Designing a minibinder against an Imm50 family immunity protein

A tryptophan on one of the target's strands is the most distinctive residue of this site, offering a broad aromatic face amid leucines and charged side chains. The target is an Imm50 family immunity protein from Rhodococcus, and the binder is a 94-residue miniprotein. All structures and binding outcomes here are computational estimates, and none has been measured.

Target sequence: MSWMDVLLDNRALRAVFGEVDPSLDDVDIHEVRLERDGGSLFLRLDLAEFPAVPPKKWVAQEANTVQIELELSSIHSLSIEGWGTERGARLGIQRNSNGLIELTCLNVPTITATGEWLSLRMMRAHKSLAR

Starting binder: HNYPFIVRIYRHRETGKLVAVIEFPKDPNDDSEKVLYVLNYNEEYGFWGGIKPISSPEEVEKDYELVSEEDYPEPAESIKEVAQKVVEQYYAMQ

The predicted pose of the binder on its target:
């Protein structure tokens, strides 16, 4: 099962990536943000993959990187350890047997979280100098 | 409004941004308590996201104007089912 099937609405990402699910094994996390209202964890990150047939406006921007923001809301548990400038996080997202969403990050930062909803909050493209 | 649930679509008075507010009974057998959920719409790429509970309609109504209200007479089994109906029904609101 794809991590994208866990999203409340994955159709914008499907429209961009088609039947290919972008990997979460090597993402660059730029921001981890906690909001008390709604009990939310936000992750803003660059995907490792760029769509094979990108939207025309992304081509016009000379974009090579897709950035998304994911929100895990109505959090039941959260642990975050480590933070720094290290790149290349391995992010895991799945629904457990209780119907809760488990979100893990195995590198720096190390994150373990469970919540009730996973949402896409932002999707944009840019030209990354690291590419 | 006891059973079923209600979906209200609101538009921000200044920006035109859309949200949906779901009114859902806390207990299907007791309509004296309701829970409210807000869903946000990203108009640039056409997707819903950011579902979370809210305490009262005033959190939305202070900045947003009601556009439509729809009662759903068939009870949903869960708030997840209702949220999916909102995503499906209002995905192409252009």
């Amino acid at each position: 099962m794809s991590w994208m099937d866990v999203l409340l609405d994955n159709r914008a990402l499907r429209a961009v990536f088609g039947e290919v699910d972008p990997s979460l094994d090597d993402v660059d996390i730029h921001e981890v943000r906690l909001e008390r209202d709604g009990g939310s964890l936000f992750l803003r990150l660059d995907l490792a993959e760029f769509p094979a047939v990108p939207p025309k406006k992304w081509v016009a921007q000379e974009a090579n990187t897709v950035q998304i923001e994911l929100e895990l809301s109505s959090i039941h548990s959260l642990s975050i350890e480590g933070w720094g400038t290290e790149r290349g996080a391995r992010l895991g997202i799945q629904r457990n047997s209780n119907g809760l969403i488990e979100l893990t990050c195995l590198n720096v930062p190390t994150i373990t979280a469970t919540g009730e909803w996973l949402s896409l909050r932002m999707m944009r493209a840019h030209k990354s100098l690291a590419r | 409004h006891n059973y079923p649930f209600i979906v209200r679509i609101y538009r921000h008075r200044e920006t035109g941004k859309l949200v949906a507010v779901i009114e859902f009974p806390k207990d299907p057998n007791d309509d004296s308590e309701k829970v409210l959920y807000v869903l946000n719409y990203n108009e640039e790429y056409g997707f819903w996201g950011g579902i979370k509970p809210i305490s009262s309609p005033e959190e939305v109504e202070k900045d947003y104007e009601l556009v439509s209200e729809e009662d759903y007479p068939e009870p949903a089994e869960s708030i997840k089912e209702v949220a999916q109906k909102v995503v499906e029904q209002y995905y192409a609101m252009q």

The tryptophan is target Trp117. At the start, the binder's second helix lies against it, while the binder's fourth strand and flanking loops meet target residues from Ser119 to Met123. Each trial mutates the binder and is compared with the best design so far, initially the starting sequence.

Trial 1 is p.Lys80Phe. This lysine, in the second helix, rests on target Trp117 near the like charge of target Arg95. The predicted effect is negative. Phe80 removes that repulsion and touches target Leu8 as well as Trp117, but binder Tyr45 loses its hydrogen bond to target Trp58, and binder Val87 leaves target Leu8. The bulky ring may improve its own surroundings at the expense of the wider fit.

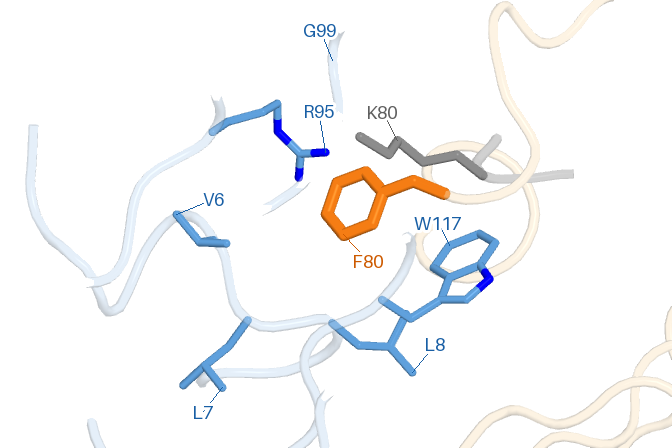
Close-up of p.Lys80Phe with target Leu8, Arg95 and Trp117, showing the old side chain in gray, the new one in orange and target residues in blue. These views use one predicted model apiece and draw its polar contacts as dashes; some don't hold up in repeat predictions, and the text doesn't count them.

Trial 2, p.Tyr37Glu/p.Leu39Ser, changes the third strand, where Tyr37 has no consistent target contact and Leu39 only grazes target Leu8. The pair is predicted to be severely damaging. No reliable binding arrangement emerges. So little direct contact cannot explain this, though replacing large hydrophobic side chains with polar ones could weaken the binder's own packing.

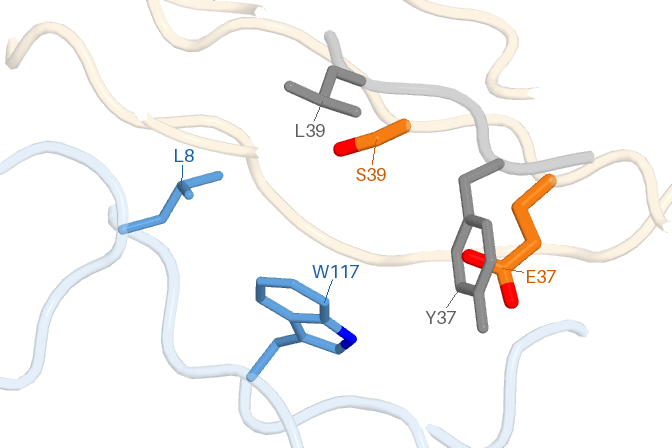
The p.Tyr37Glu/p.Leu39Ser variant overlaid on the earlier pose, with target Leu8 and Trp117.

Trial 3 makes p.Tyr91Arg in the second helix, where the tyrosine lies against target Arg11. The mutation is predicted to be tolerated, with no real gain, and is not kept. Arg91 still touches target Arg11 despite their shared charge. Arginines can stack through their flat ends, which may preserve what the ring supplies.

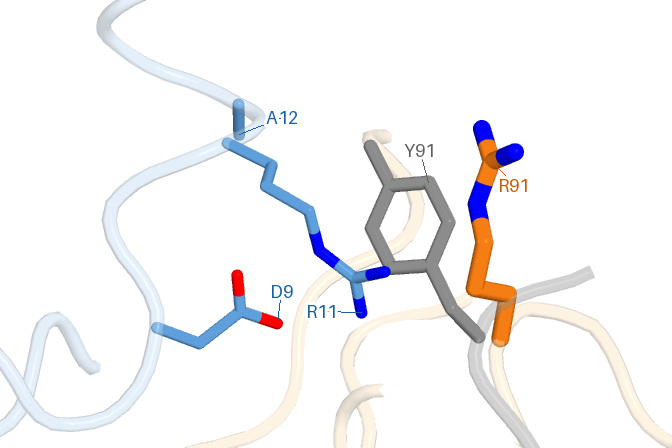
Close-up of p.Tyr91Arg with target Asp9, Arg11 and Ala12.

Trial 4 is p.Gly50Arg, at a loop glycine that makes a backbone hydrogen bond to target Ser119. The calculation strongly disfavors it. The binder's placement becomes uncertain, perhaps because a long, positive side chain fits poorly so close to target Arg121.

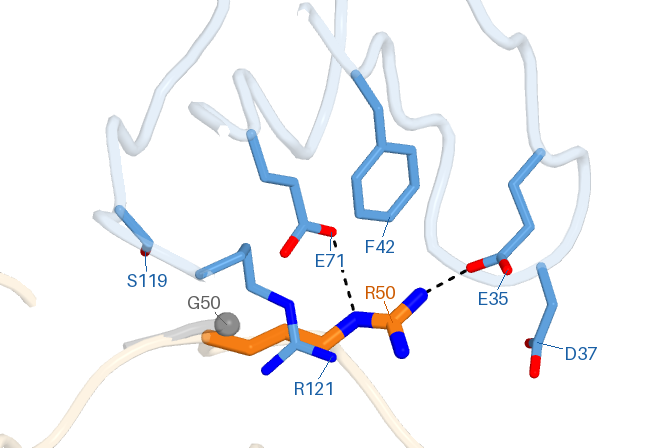
Close-up of p.Gly50Arg with target Glu71, Ser119 and Arg121.

Trial 5 combines p.Ile51Glu/p.Tyr91Glu. Loop residue Ile51 nestles against target Leu8 and Trp117 and makes a backbone hydrogen bond to target Ser73, while Tyr91 touches target Arg11. The predicted effect is strongly negative, and no dependable complex is obtained. Burying a carboxylate between leucine and tryptophan is costly, making Glu51 the likelier cause, although neither mutation is tested alone.

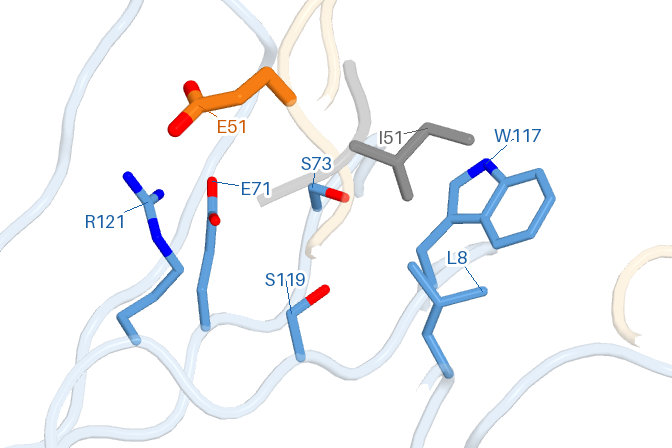
The p.Ile51Glu site overlaid on the earlier pose, with target Leu8, Ser73 and Trp117.

Trial 6 is p.Gly49Ala/p.Tyr91Leu. Gly49, in the fourth strand, skims target Leu8, Ser119, Leu120 and Arg121, and Tyr91 again starts against target Arg11. Together these changes are expected to hurt. Ala49 meets target Arg121 and Leu91 keeps the tyrosine's partner, but binder Tyr45 loses its hydrogen bond to target Trp58, and binder Phe47 leaves target Met122. The added methyl may nudge the strand away, though the leucine could also contribute.

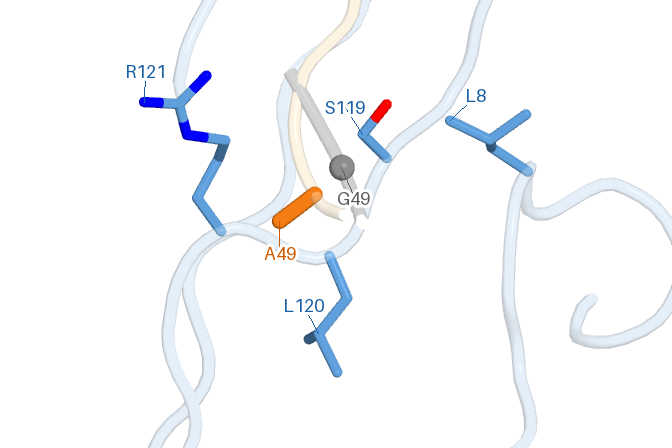
Close-up of p.Gly49Ala with target Leu8, Ser119, Leu120 and Arg121.

Trial 7, p.Lys80Glu/p.Tyr91Arg, replaces the lysine beside target Trp117 and Arg95, along with the tyrosine on target Arg11. The combination is heavily disfavored by the calculation, which finds no convincing way to seat the binder. Since Arg91 alone is tolerated, suspicion falls on Glu80, even though its charge should complement target Arg95. Both variants that remove this lysine fare worse, so the apparent repulsion is a poor guide to its value.

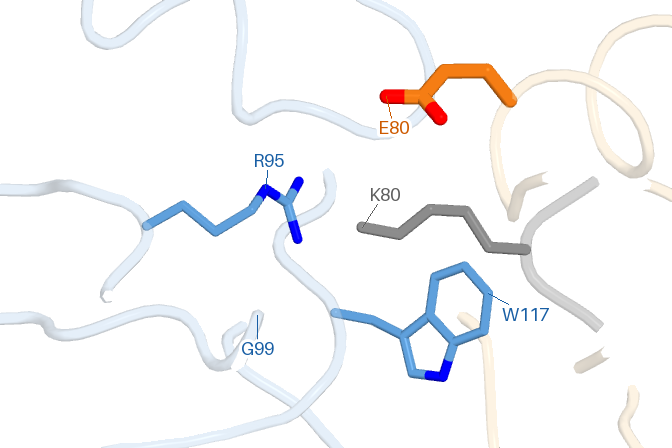
The p.Lys80Glu site overlaid on the earlier pose, with target Arg95, Gly99 and Trp117.

Trial 8 is p.Gly50Asn, again at the glycine whose backbone bonds to target Ser119. It is predicted to be highly advantageous and becomes the best design so far. Asn50 keeps the backbone bond, lies against target Arg121 and hydrogen-bonds to it. A compact, neutral amide plausibly suits that neighbor better than another arginine does.

The binder also shifts. Its Tyr37 reaches target Trp117, its Glu74 forms a salt bridge with target Arg11, and its Val82 meets target Asp9. Meanwhile binder Phe47, Ile51 and Lys52 lose their links to target Met122, Ser73 and Gly38, respectively. The gain may owe as much to this new seating as to the amide.

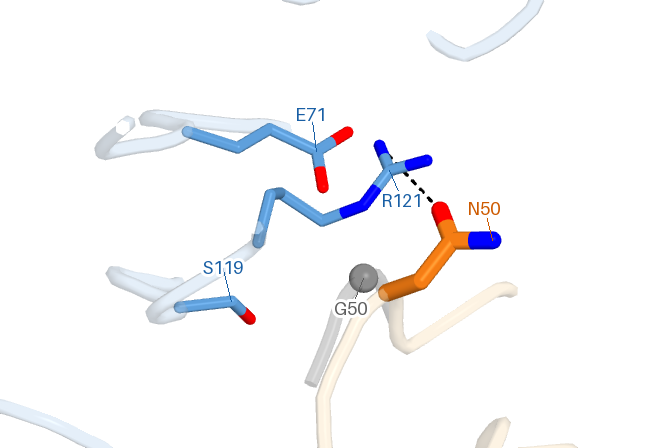
Close-up of p.Gly50Asn with target Glu71, Ser119 and Arg121.

Trial 9, p.Glu74Asp, shortens the second-helix residue that now pairs with target Arg11. The predicted effect is essentially neutral, and Glu74 stays. Asp74 only brushes the arginine, which suggests that the salt bridge contributes little.

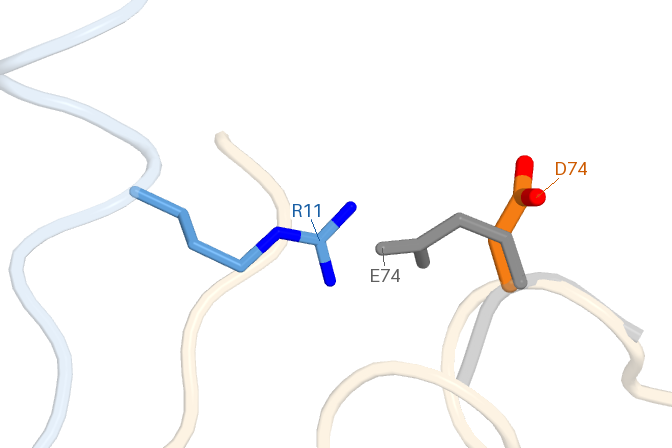
Close-up of p.Glu74Asp with target Arg11.

Trial 10 is p.Glu43Gln/p.Asn50Gly. Loop residue Glu43 has no lasting target contact, while Asn50 engages target Ser119 and Arg121. The pair is expected to hurt greatly. Gln43 finds no partner, and Gly50 retains only the backbone bond. The binder moves, returning its Ile79 to target Trp117 and its Lys80 to the vicinity of target Arg95, while its Tyr37 leaves target Trp117 and its Ile51 leaves target Leu8. This partial return to the starting arrangement may explain the loss.

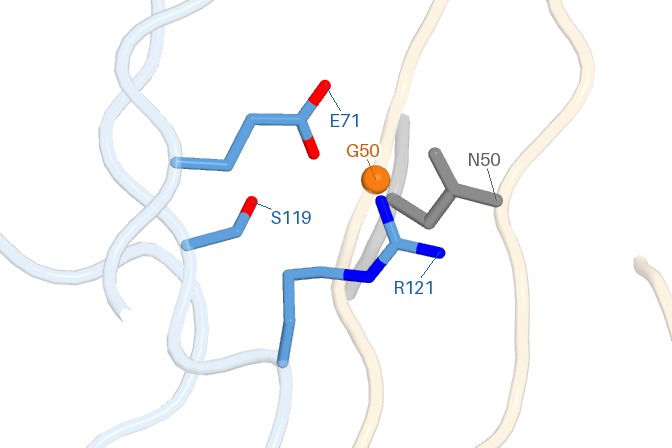
Close-up of p.Asn50Gly with target Glu71, Ser119 and Arg121.

Trial 11 makes p.Val82Asn/p.Val86Ile in the second helix, where Val82 touches target Asp9 and Val86 touches target Trp117. The calculation disfavors the pair. Both new residues keep those partners and reach target Leu8, and Asn82 hydrogen-bonds to target Asp9. The Glu74 salt bridge disappears, but trial 9 suggests that this matters little. The contacts leave the decline unexplained.

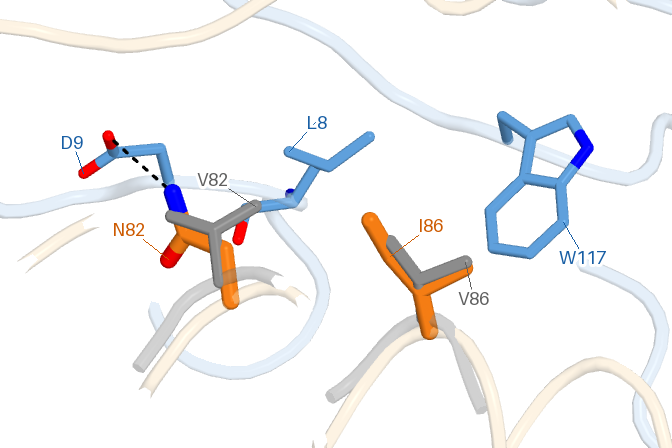
Close-up of p.Val82Asn/p.Val86Ile with target Leu8, Asp9 and Trp117.

Trial 12, p.Tyr90Met/p.Met93Val, alters the end of that helix. Tyr90 has only glancing contact with target Trp117, whereas Met93 reaches target Gly99, Leu100, Glu116 and Trp117. The changes are predicted to be very damaging. Met90 settles against the tryptophan, but Val93 holds none of the methionine's contacts, and the Glu74 salt bridge is lost. A short, branched valine probably cannot fill the space that flexible methionine occupies, although its effect is not isolated.

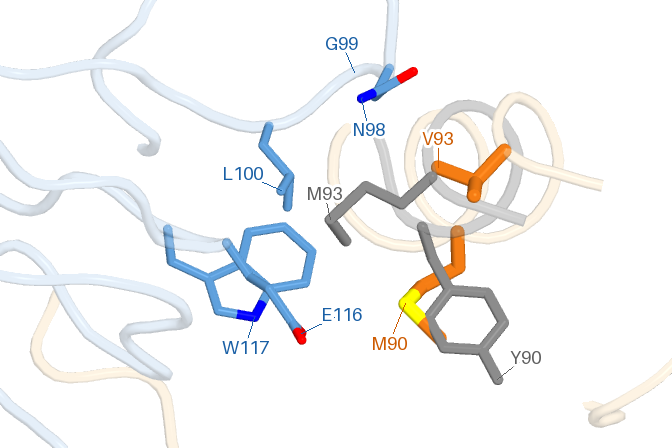
Close-up of p.Tyr90Met/p.Met93Val with target Gly99, Leu100, Glu116 and Trp117.

Trial 13 is p.Pro25Ala/p.Asn50Gly. Pro25, in the second strand, makes no regular target contact, and Asn50 bonds to target Ser119 and Arg121. The predicted effect is positive, and both mutations are carried forward. Ala25 has no steady partner either, and Gly50 gives up target Arg121 while keeping its backbone bond, so the contacts do not account for the gain.

Unlike in trial 10, the binder stays in the shifted position, showing that the model does not need asparagine to hold it there. The sequence now differs from the start only by p.Pro25Ala. Replacing proline restores a backbone amide hydrogen and relaxes a constraint, which might help the binder adopt this fit.

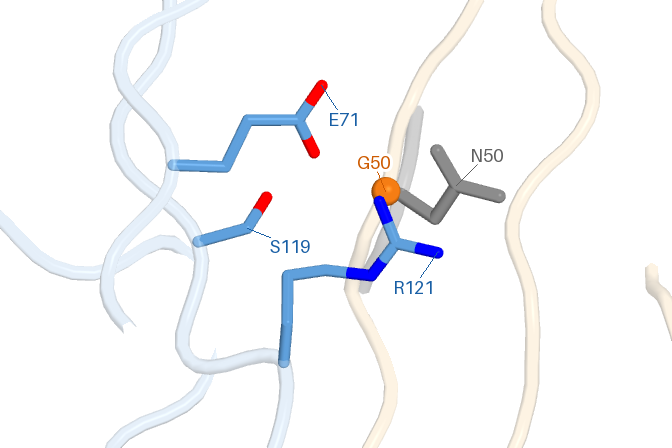
Close-up of p.Asn50Gly with target Glu71, Ser119 and Arg121.

Trial 14 makes p.Ile51Thr, at the loop residue lying against target Leu8 and Trp117. A large negative effect is predicted, with no trustworthy placement of the binder. Threonine keeps isoleucine's branching but is smaller and polar. Together with trial 5, this suggests that the patch needs a substantial hydrophobic side chain.

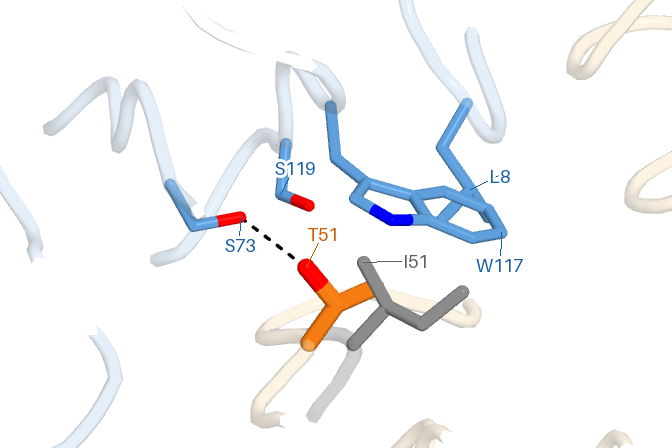
Close-up of p.Ile51Thr with target Leu8, Ser73, Trp117 and Ser119.

Trial 15 is p.Tyr45Phe/p.Glu74Lys. Loop residue Tyr45 lies against target Lys57, Trp58 and Met123 and hydrogen-bonds to that tryptophan, while Glu74 no longer has a steady partner. The pair is expected to hurt. Phe45 still touches target Trp58 and Met123 but loses the hydrogen bond and target Lys57, and Lys74 gains no contact. The missing hydroxyl is the simplest explanation, though the charge reversal may play a part.

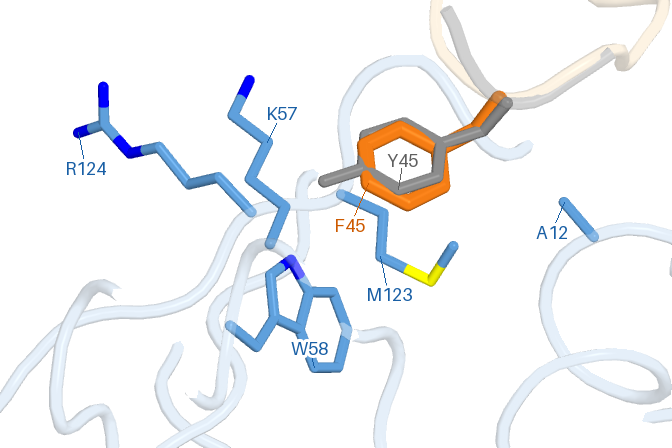
Close-up of p.Tyr45Phe with target Lys57, Trp58 and Met123.

Trial 16, p.Pro73Glu/p.Gln89Asn, changes the second helix, where Pro73 has no persistent target contact and Gln89 rests on target Arg95 and Trp117. The calculation strongly disfavors it. Neither new residue engages the target, and the binder shifts. Its Val82, Val86 and Met93 leave target Asp9, Trp117 and Gly99, respectively, while its Ile79 and Lys80 return to the tryptophan. Asparagine may be too short to anchor the helix, or losing the proline may reshape it.

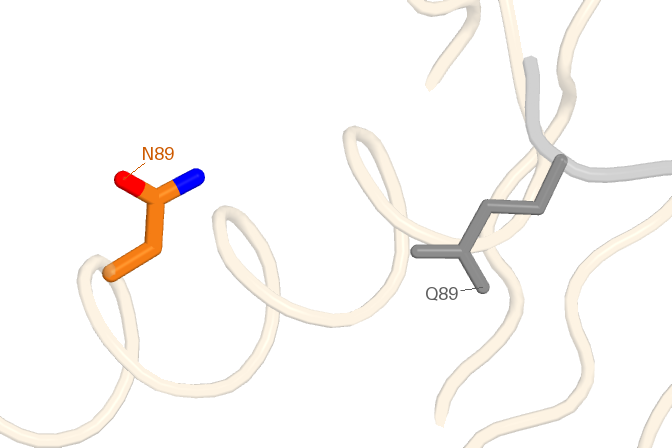
Close-up of p.Gln89Asn with the old binder overlaid on the new pose, where no target residue is near enough to be drawn.

The best design overall comes from trial 13. It carries only p.Pro25Ala, yet is predicted to be far better than the start, and its interface is modelled with confidence.

Final binder: HNYPFIVRIYRHRETGKLVAVIEFAKDPNDDSEKVLYVLNYNEEYGFWGGIKPISSPEEVEKDYELVSEEDYPEPAESIKEVAQKVVEQYYAMQ

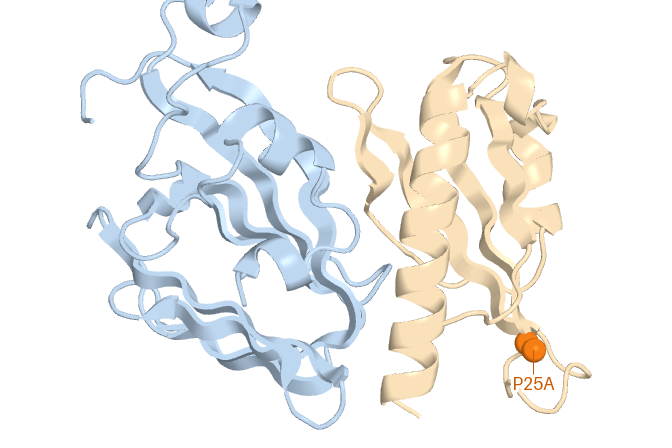
The final complex, with the target in pale blue, the binder in pale orange and the side chain that differs from the start as orange spheres.

The predictions favor a binder that surrounds target Trp117, with hydrophobic Ile51 also covering target Leu8, aromatic Tyr37 and compact Val86 alongside, and the longer Gln89 and Met93 reaching target Arg95 and Leu100. Along the target's strand, they favor binder Phe47 against target Leu120, Arg121 and Met122, glycine at binder position 49, and glycine or asparagine at 50, depending on the rest of the sequence, with its backbone bonded to target Ser119. Binder Tyr45 appears to need both ring and hydroxyl for target Trp58. In the model, binder Glu44 and Lys52 add salt bridges to target Lys57 and Asp37, though neither is mutated here.

The calculations argue against polar residues at binder position 51, arginine at 50 and, less directly, shorter side chains at 89 and 93. Contacts with target Arg11 look more forgiving. Away from the interface, the predictions favor alanine over proline at binder position 25, probably because it affects how the whole binder sits against the target.